# Mutating a minibinder against a VOC family protein

The target is a VOC family protein from the FCB group of bacteria, and the sequence used may represent one domain of it.

Target sequence: MESDFDYQMPSYTTLMVHDLNISTRWYCDTLGFSLISQMPGAQGDPIMSHLRWAPHADLILMEEGPNSLIASIRGAGVTLNFTVLRESVDAIAERVRRDGNVQVSGPHDRPWNAREVIVIDPNGYRLNFTEPLRAPVDSDDLMNDVKKEITLN

The site spans several methionine-rich strands, their neighbouring loops and part of a helix. The design is a 64-residue minibinder.

Starting sequence: SLSNDVEKAKKIAPNVWRLKVRSKKTGKIYYIYFKYLDPKGTYVEITAKDEDGKVKYRFYLLVQ

Folding the sequences together gives this model.
């Protein structure tokens, strides 16, 4: 039993990426992930980046090989959800749009009292950044918005 | 930046690389070991140790 570990990693996701340098910079500089370490390949160049969103919320970016994991199945049916901790969903959305070259949907106010932005990363992975709505100026306005959203769907 | 300072990894054995990382927040030093478990380099053990040699975390990756 490995009872000595001070930092638990109960769950971590590996994403295969087209270009490790580009994706690492984008995740860190545009989205605000922290870079923990990079693993060298046989030639010494990095082939993996270990990122962290928040304590125990780790993400692995792995340089994809010459072939194989690309195309239409990249992350199909998967959304990675991140609760924002240090800045607002709007701040992230603004920075992602300013950087450009990716699809952005939102920010949206959701019926479950959350504000969210959906981002398709440079590789095609779907990310959602979410935060609880602050107390609205008028709670009736919030409930009316929820009713409108449900009706129009 | 609030991220770690990550130096270039050094090969310390035929199948092991060591990376020195310094936390910008605390100044603490950590050593990350990447141990290739097979001759083809498919399986990697990743171990992080503090300066006292205490294992902070360990996990495994499949390359490719």
């Amino acid at each position: 039993m490995e009872s000595d570990f001070d930092y638990q990693m109960p769950s971590y996701t590996t994403l295969m990426v087209h270009d490790l340098n580009i994706s690492t910079r984008w995740y860190c500089d545009t989205l605000g992930f922290s870079l923990i370490s990079q693993m060298p390949g046989a030639q010494g160049d990095p082939i993996m980046s270990h990122l962290r969103w928040a304590p125990h919320a780790d993400l692995i970016l792995m340089e994809e090989g010459p072939n194989s994991l690309i195309a239409s199945i990249r992350g199909a049916g998967v959304t990675l959800n991140f609760t924002v901790l240090r800045e607002s969903v709007d701040a992230i959305a603004e920075r992602v749009r300013r950087d450009g070259n990716v699809q952005v949907s939102g920010p949206h106010d959701r019926p479950w009292n959350a504000r969210e932005v959906i981002v398709i990363d440079p590789n095609g992975y779907r990310l959602n950044f979410t935060e609880p709505l602050r107390a609205p100026v008028d709670s009736d306005d919030l409930m009316n918005d929820v009713k409108k959203e449900i009706t129009l769907n | 930046s609030l991220s770690n300072d990550v130096e270039k990894a050094k090969k310390i054995a035929p199948n092991v690389w060591r990376l020195k990382v310094r936390s910008k927040k605390t100044g603490k030093i950590y050593y990350i070991y990447f141990k290739y478990l097979d001759p083809k380099g498919t399986y990697v053990e990743i171990t992080a140790k503090d300066e006292d040699g205490k294992v902070k975390y360990r996990f495994y990756l499949l390359v490719q």

All structures and changes in binding are computed rather than measured, and reflect how a model judges each variant's predicted interface. Mutations are always in the binder, and the starting design is the first running best.

## Trial 1

Methionine goes in place of Phe34 and arginine in place of Lys54. Phe34, on the fourth strand, rests on target Gln38, Met39 and Pro40, while loop residue Lys54 forms a salt bridge with target Asp6.

For binding to the target, the pair is predicted to be detrimental and is dropped. Both positions keep their partners, but binder Asn4 loses its hydrogen bond to target Ile36. A flexible methionine may support the interface less well than a ring.

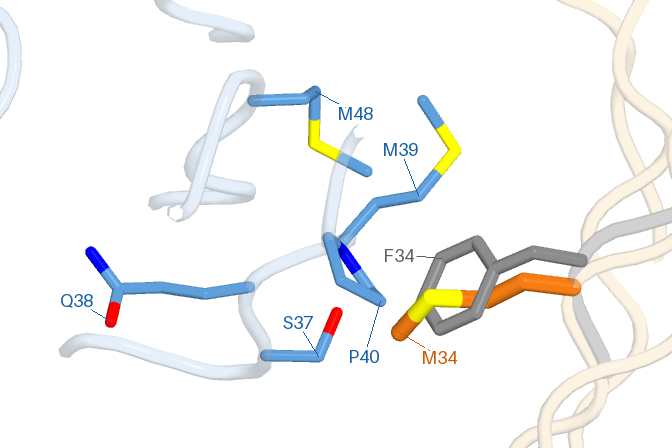
Methionine in place of Phe34 near target Gln38, Met39 and Pro40, with the old side chain gray, the new one orange and target residues blue. Only one of the repeated predictions is pictured each time, with dashes for its possible hydrogen bonds; some don't hold up in repeat predictions, and the text doesn't count them.

## Trial 2

This trial puts glutamine in place of Lys54 and serine in place of Lys56, on the sixth strand. Both lysines form salt bridges with target Asp6.

Should these mutations be made, recognition of the target is expected to deteriorate, so the lysines stay. Ser56 preserves the backbone pairing with target Asp6 and Tyr7, but the salt bridges vanish and binder Asp50 lies near that aspartate. Uncompensated negative charge is the likely cost.

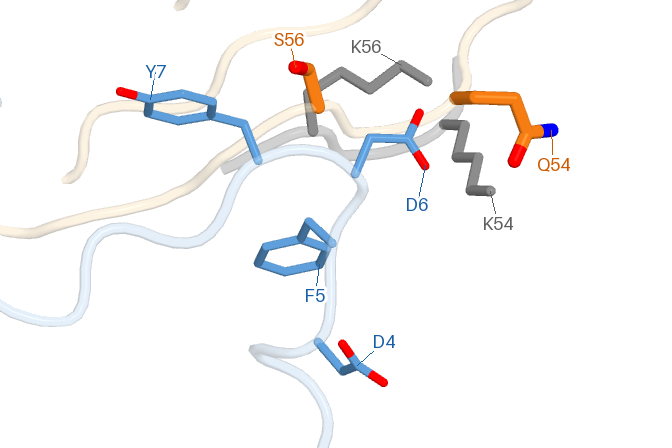
Glutamine in place of Lys54 and serine in place of Lys56, near target Asp6 and Tyr7.

## Trial 3

Histidine goes in place of both Tyr36 and Tyr60. Tyr36 hydrogen-bonds to the backbone of target Pro40, and Tyr60 uses its own backbone to bond with target Tyr12.

Versus the running best, the variant is predicted to bind about equally well, and it is not adopted. His60 keeps its bond, as suits a backbone interaction. His36 disengages, a loss perhaps offset by new packing, including binder Ile32 against target Ser37.

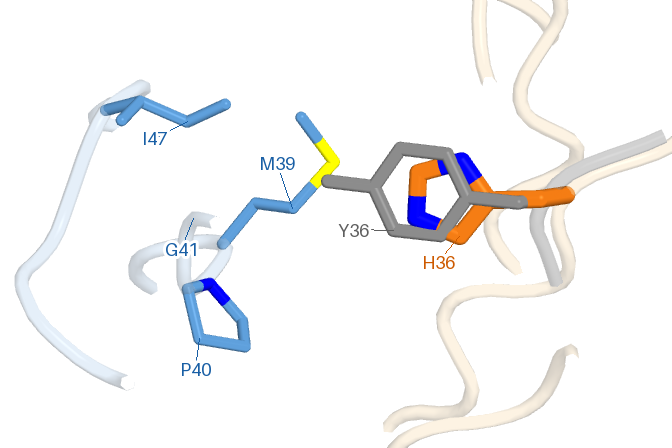
Histidine in place of Tyr36, near target Pro40 and Gly41.

## Trial 4

The sixth strand takes histidine in place of Tyr57 and tyrosine in place of Phe59. Both original rings touch target Met9 and His50. Tyr57 also reaches target Tyr7, and Phe59 reaches target Tyr12 and Ile60.

In this variant, the modelled bond with the target is weaker than in the running best, which stands. No reliable arrangement of the complex emerges, so a need for less polar rings here is only a guess.

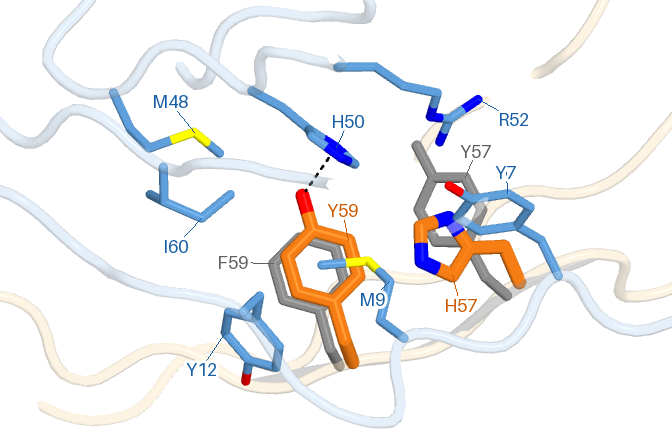
Histidine in place of Tyr57 and tyrosine in place of Phe59, with target Met9, Tyr12 and His50.

## Trial 5

The mutations are leucine in place of Phe34 and methionine in place of Leu61. Phe34 covers target Gln38 to Pro40, while Leu61, on the sixth strand, nestles against target Met48, Ile60 and Met62.

For predicted binding, the pair is highly detrimental and is discarded. The model cannot place the binder with confidence. Both replacements are hydrophobic, which suggests that shape matters at one or both positions.

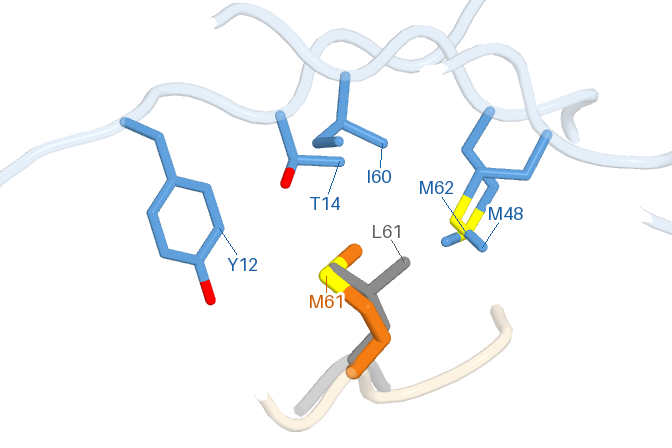
Methionine in place of Leu61, with target Met48, Ile60 and Met62.

## Trial 6

Tyrosine goes in place of Phe34, over target Gln38 to Pro40, and glutamate in place of Arg58, which leans on target Phe5.

With these mutations, computed recognition of the target deteriorates, and neither is kept. Tyr34 gains hydrogen bonds to target Ser37 and the Gln38 backbone, and Glu58 still touches target Phe5. Binder Leu61, however, leaves target Met62. The new bonds may not repay burying a hydroxyl, or glutamate may suit the acidic target loop poorly.

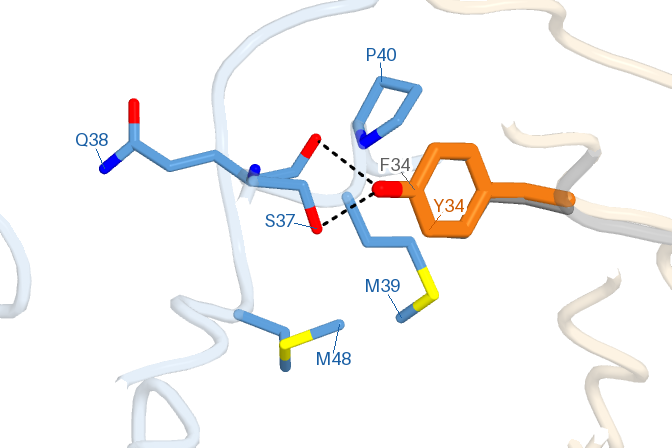
Tyrosine in place of Phe34, near target Ser37 to Pro40.

## Trial 7

This variant has leucine in place of Ala9 and aspartate in place of Tyr36. Ala9 touches target Pro40 from a loop, and Tyr36 bonds to that proline's backbone.

Versus the running best, it is predicted to bind worse and is set aside. Leu9 holds its contact and Asp36 makes no lasting one, while binder Trp17 loses target Pro40 and Gly44. Since losing the Tyr36 bond is tolerated in trial 3, added bulk or charge is the likelier cause.

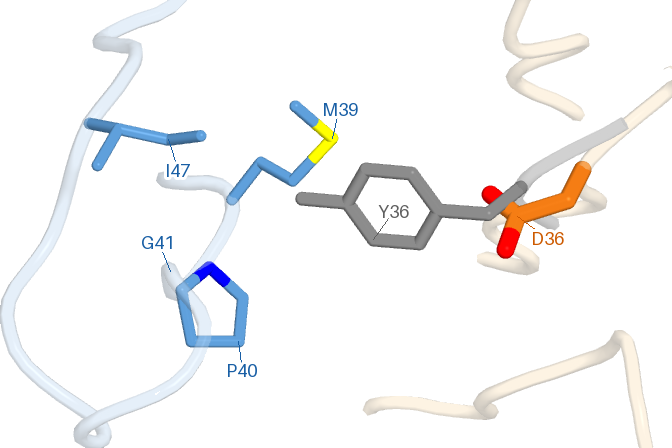
Aspartate in place of Tyr36, near target Pro40 and Gly41.

## Trial 8

Lysine goes in place of Ala9, beside target Pro40, and proline in place of Leu61, which meets target Met48, Ile60 and Met62.

In this variant, the computed bond is weaker than in the running best, which is retained. Lys9 adds a hydrogen bond to the backbone of target Gly44, but Pro61 reaches only target Met48. Proline probably covers too little of the hydrophobic patch and may distort the strand.

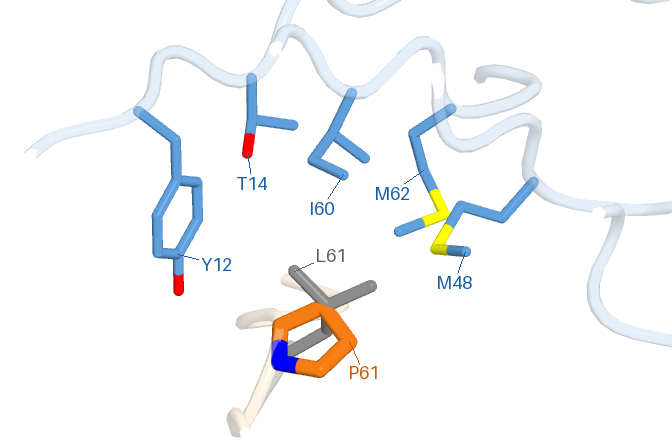
Proline in place of Leu61, near target Met48, Ile60 and Met62.

## Trial 9

Near the N-terminus, arginine goes in place of Ser3 and glutamine in place of Asn4. Ser3 grazes target Leu35, and Asn4 hydrogen-bonds to the backbone of target Ile36.

For binding to the target, the pair is predicted to be strongly detrimental and is dropped. The binder's position becomes uncertain, leaving no dependable contacts to explain the loss.

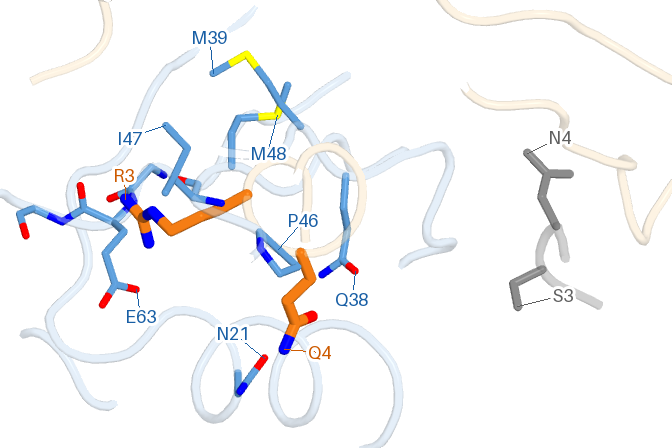
Arginine in place of Ser3 and glutamine in place of Asn4, laid onto the earlier design's pose, with target Gln38, Met39 and Met48.

## Trial 10

Two side chains swap, giving leucine in place of Phe59 and phenylalanine in place of Leu61. Phe59 lies among target Met9, Tyr12, His50 and Ile60, and Leu61 against target Met48, Ile60 and Met62.

Should the swap be made, recognition is expected to deteriorate, so the original order stays. Phe61 adds target Met39, but Leu59 loses target His50 and Ile60. The ring seems more useful at binder position 59.

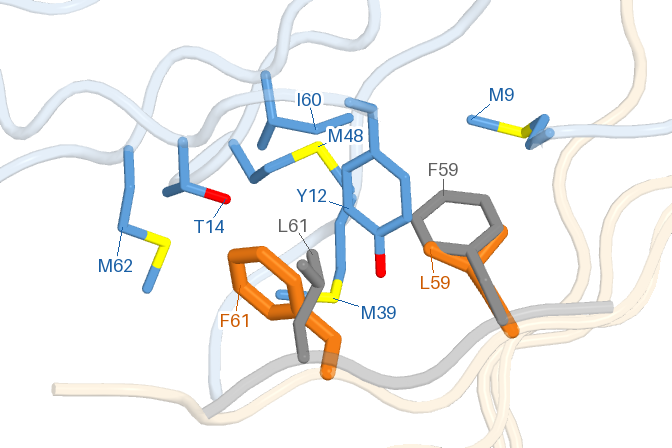
Leucine in place of Phe59 and phenylalanine in place of Leu61, near target Met9, Tyr12, Met48 and Ile60.

## Trial 11

The mutations are tyrosine in place of Leu2 and valine in place of Ile32. Leu2, in the N-terminal loop, has no consistent partner, and Ile32, on the fourth strand, just brushes target Ser37.

Versus the running best, the variant is predicted to bind better, and both mutations carry forward. The Tyr2 backbone hydrogen-bonds to target Ser34, Val32 remains marginal, and binder Gln64 meets target Met16. The chain ends may settle better, though neither mutation can be credited alone.

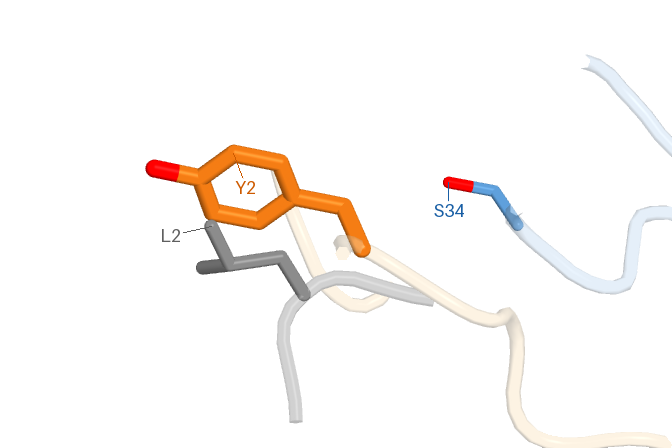
Tyrosine in place of Leu2, near target Ser34.

## Trial 12

Alanine goes in place of Asn4 and glutamine in place of Leu19. Asn4, on the first strand, now bonds to the backbone of target Leu35 and Ile36. Leu19, on the third, rests on target Ser37.

In this variant, the predicted bond with the target is far stronger, and it becomes the running best. Ala4 only skims target Leu35, but Gln19 lies against target Gln38 and hydrogen-bonds to its backbone. Binder Tyr2 trades its backbone bond for packing against target helix residues Thr24 and Arg25, and binder Ser1 bonds to target Asp29. Glutamine plausibly satisfies a backbone group that leucine cannot, while alanine may free the N-terminus to reach the helix.

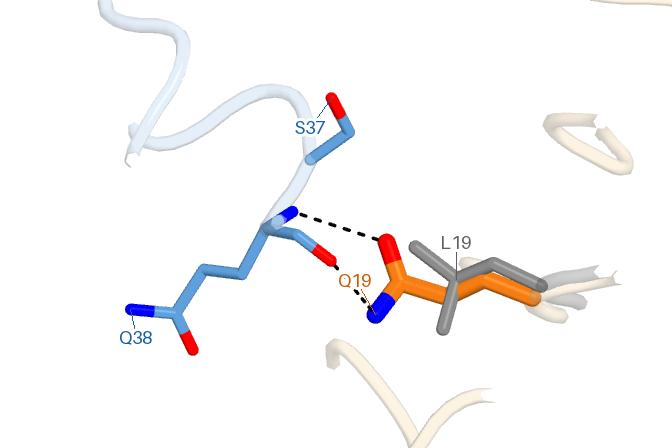
Glutamine in place of Leu19, near target Ser37 and Gln38.

## Trial 13

This trial puts leucine in place of Gln19 and isoleucine in place of Val32. Gln19 bonds to the backbone of target Gln38, and Val32 now sits against target Ser37.

For modelled binding, the pair is highly detrimental and is not kept. Both new residues make only glancing contact, and the binder's N-terminus loses its new helix contacts. Ala4 is still present, so it appears insufficient to hold that arrangement alone.

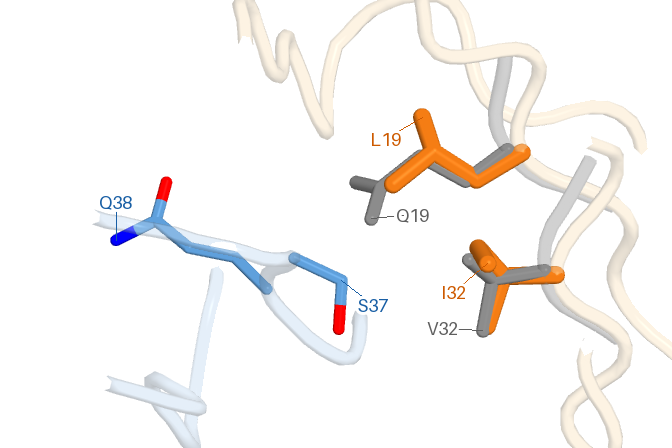
Leucine in place of Gln19 and isoleucine in place of Val32, near target Ser37 and Gln38.

## Trial 14

Glutamate goes in place of Gln19, the partner of target Gln38, and arginine in place of Tyr60, whose backbone bonds to target Tyr12.

Should these mutations be made, recognition is predicted to deteriorate sharply, so the running best stands. Both hydrogen bonds survive, and binder Lys56 even regains a salt bridge with target Asp6. The contacts do not explain the drop, though either new charge could be costly to shield from water.

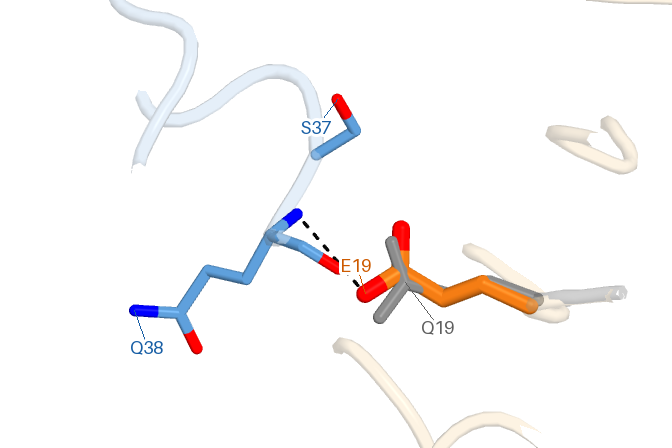
Glutamate in place of Gln19, near target Ser37 and Gln38.

## Trial 15

The same positions take tryptophan in place of Gln19 and leucine in place of Tyr60. The outgoing residues bond to target Gln38 and Tyr12, respectively.

Versus the running best, the variant is computed to bind far worse and is discarded. No trustworthy complex emerges. Tryptophan may crowd the target strand, but losing the tyrosine could also contribute.

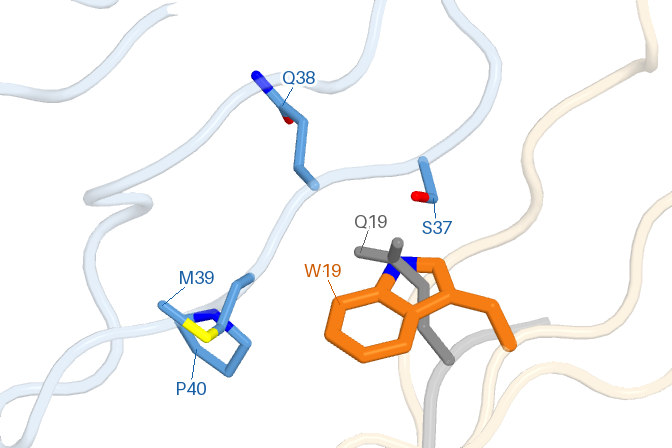
Tryptophan in place of Gln19, with target Ser37 to Pro40.

## Trial 16

Proline goes in place of Ile46 and histidine in place of Phe59. Ile46, on the fifth strand, lightly contacts target Met39 and Met48, while Phe59 engages target Met9, Tyr12, His50 and Ile60.

In this variant, the modelled bond is far weaker than in the running best, which stays. Pro46 has no stable contact, and His59 retains only target Met9. Histidine is probably too small and polar for this patch, and proline may disrupt the binder's sheet.

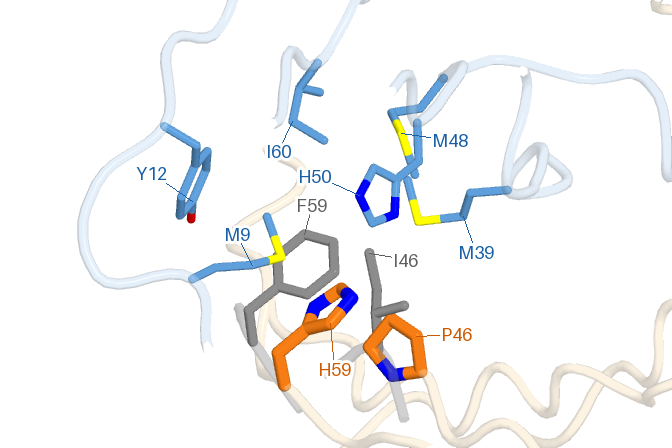
Proline in place of Ile46 and histidine in place of Phe59, near target Met9, Tyr12, Met39 and His50.

## Trial 17

The mutations are isoleucine in place of Val32, against target Ser37, and arginine in place of Lys56, whose backbone pairs with target Asp6 and Tyr7.

For binding to the target, the pair is predicted to be detrimental and is dropped. Ile32 keeps its contact, and Arg56 adds packing and a salt bridge with target Asp6. Binder Val6 and Lys8, however, lose their packing against target Gln38 and Gly44, respectively. A larger side chain may shift the fit, outweighing the local gains.

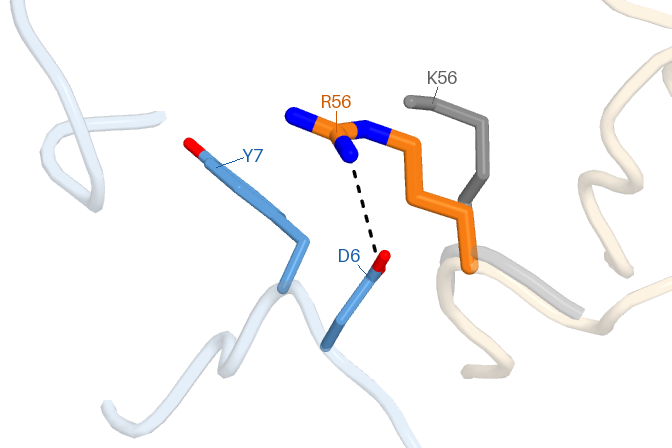
Arginine in place of Lys56, near target Asp6 and Tyr7.

## The final design

The overall best comes from trial 12 and is predicted to bind far better than the start. It carries tyrosine in place of Leu2, alanine in place of Asn4, glutamine in place of Leu19 and valine in place of Ile32.

Final sequence: SYSADVEKAKKIAPNVWRQKVRSKKTGKIYYVYFKYLDPKGTYVEITAKDEDGKVKYRFYLLVQ

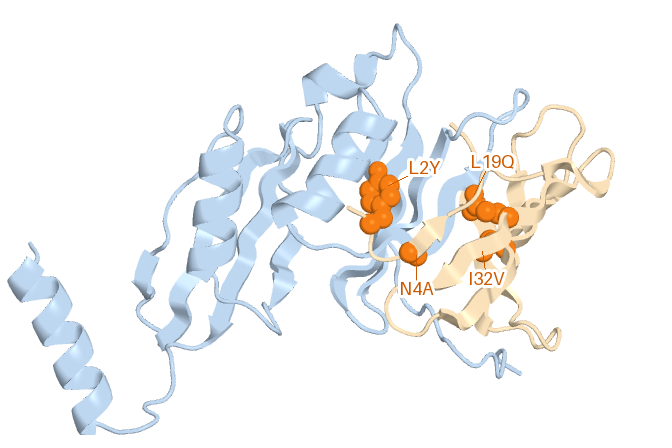
The whole final complex, with the target pale blue, the binder pale orange and side chains that differ from the start as orange spheres.

## What this target wants

Every trial pairs two mutations, so preferences at single positions are inferences. The predictions favor a closely fitted hydrophobic centre, with binder Tyr57 and Phe59 against target Met9 and His50, binder Leu61 against target Met48 and Ile60, and binder Phe34 over target Gln38 to Pro40. Beside target Asp6, they favor keeping binder Lys54 and Lys56, which supply positive charge and backbone pairing.

The predicted gains come around this centre. Binder position 19 suits a neutral amide that bonds to the backbone of target Gln38. Binder position 2 suits a tyrosine lying against the target helix, accompanied by the small Ala4 and Val32.

The predictions disfavor prolines in the binder's contacting strands, smaller or more polar residues at its position 59, and the tested replacements for its Phe34 and Gln19. An added hydrogen bond or salt bridge is no assurance of better predicted binding, especially when packing is lost elsewhere.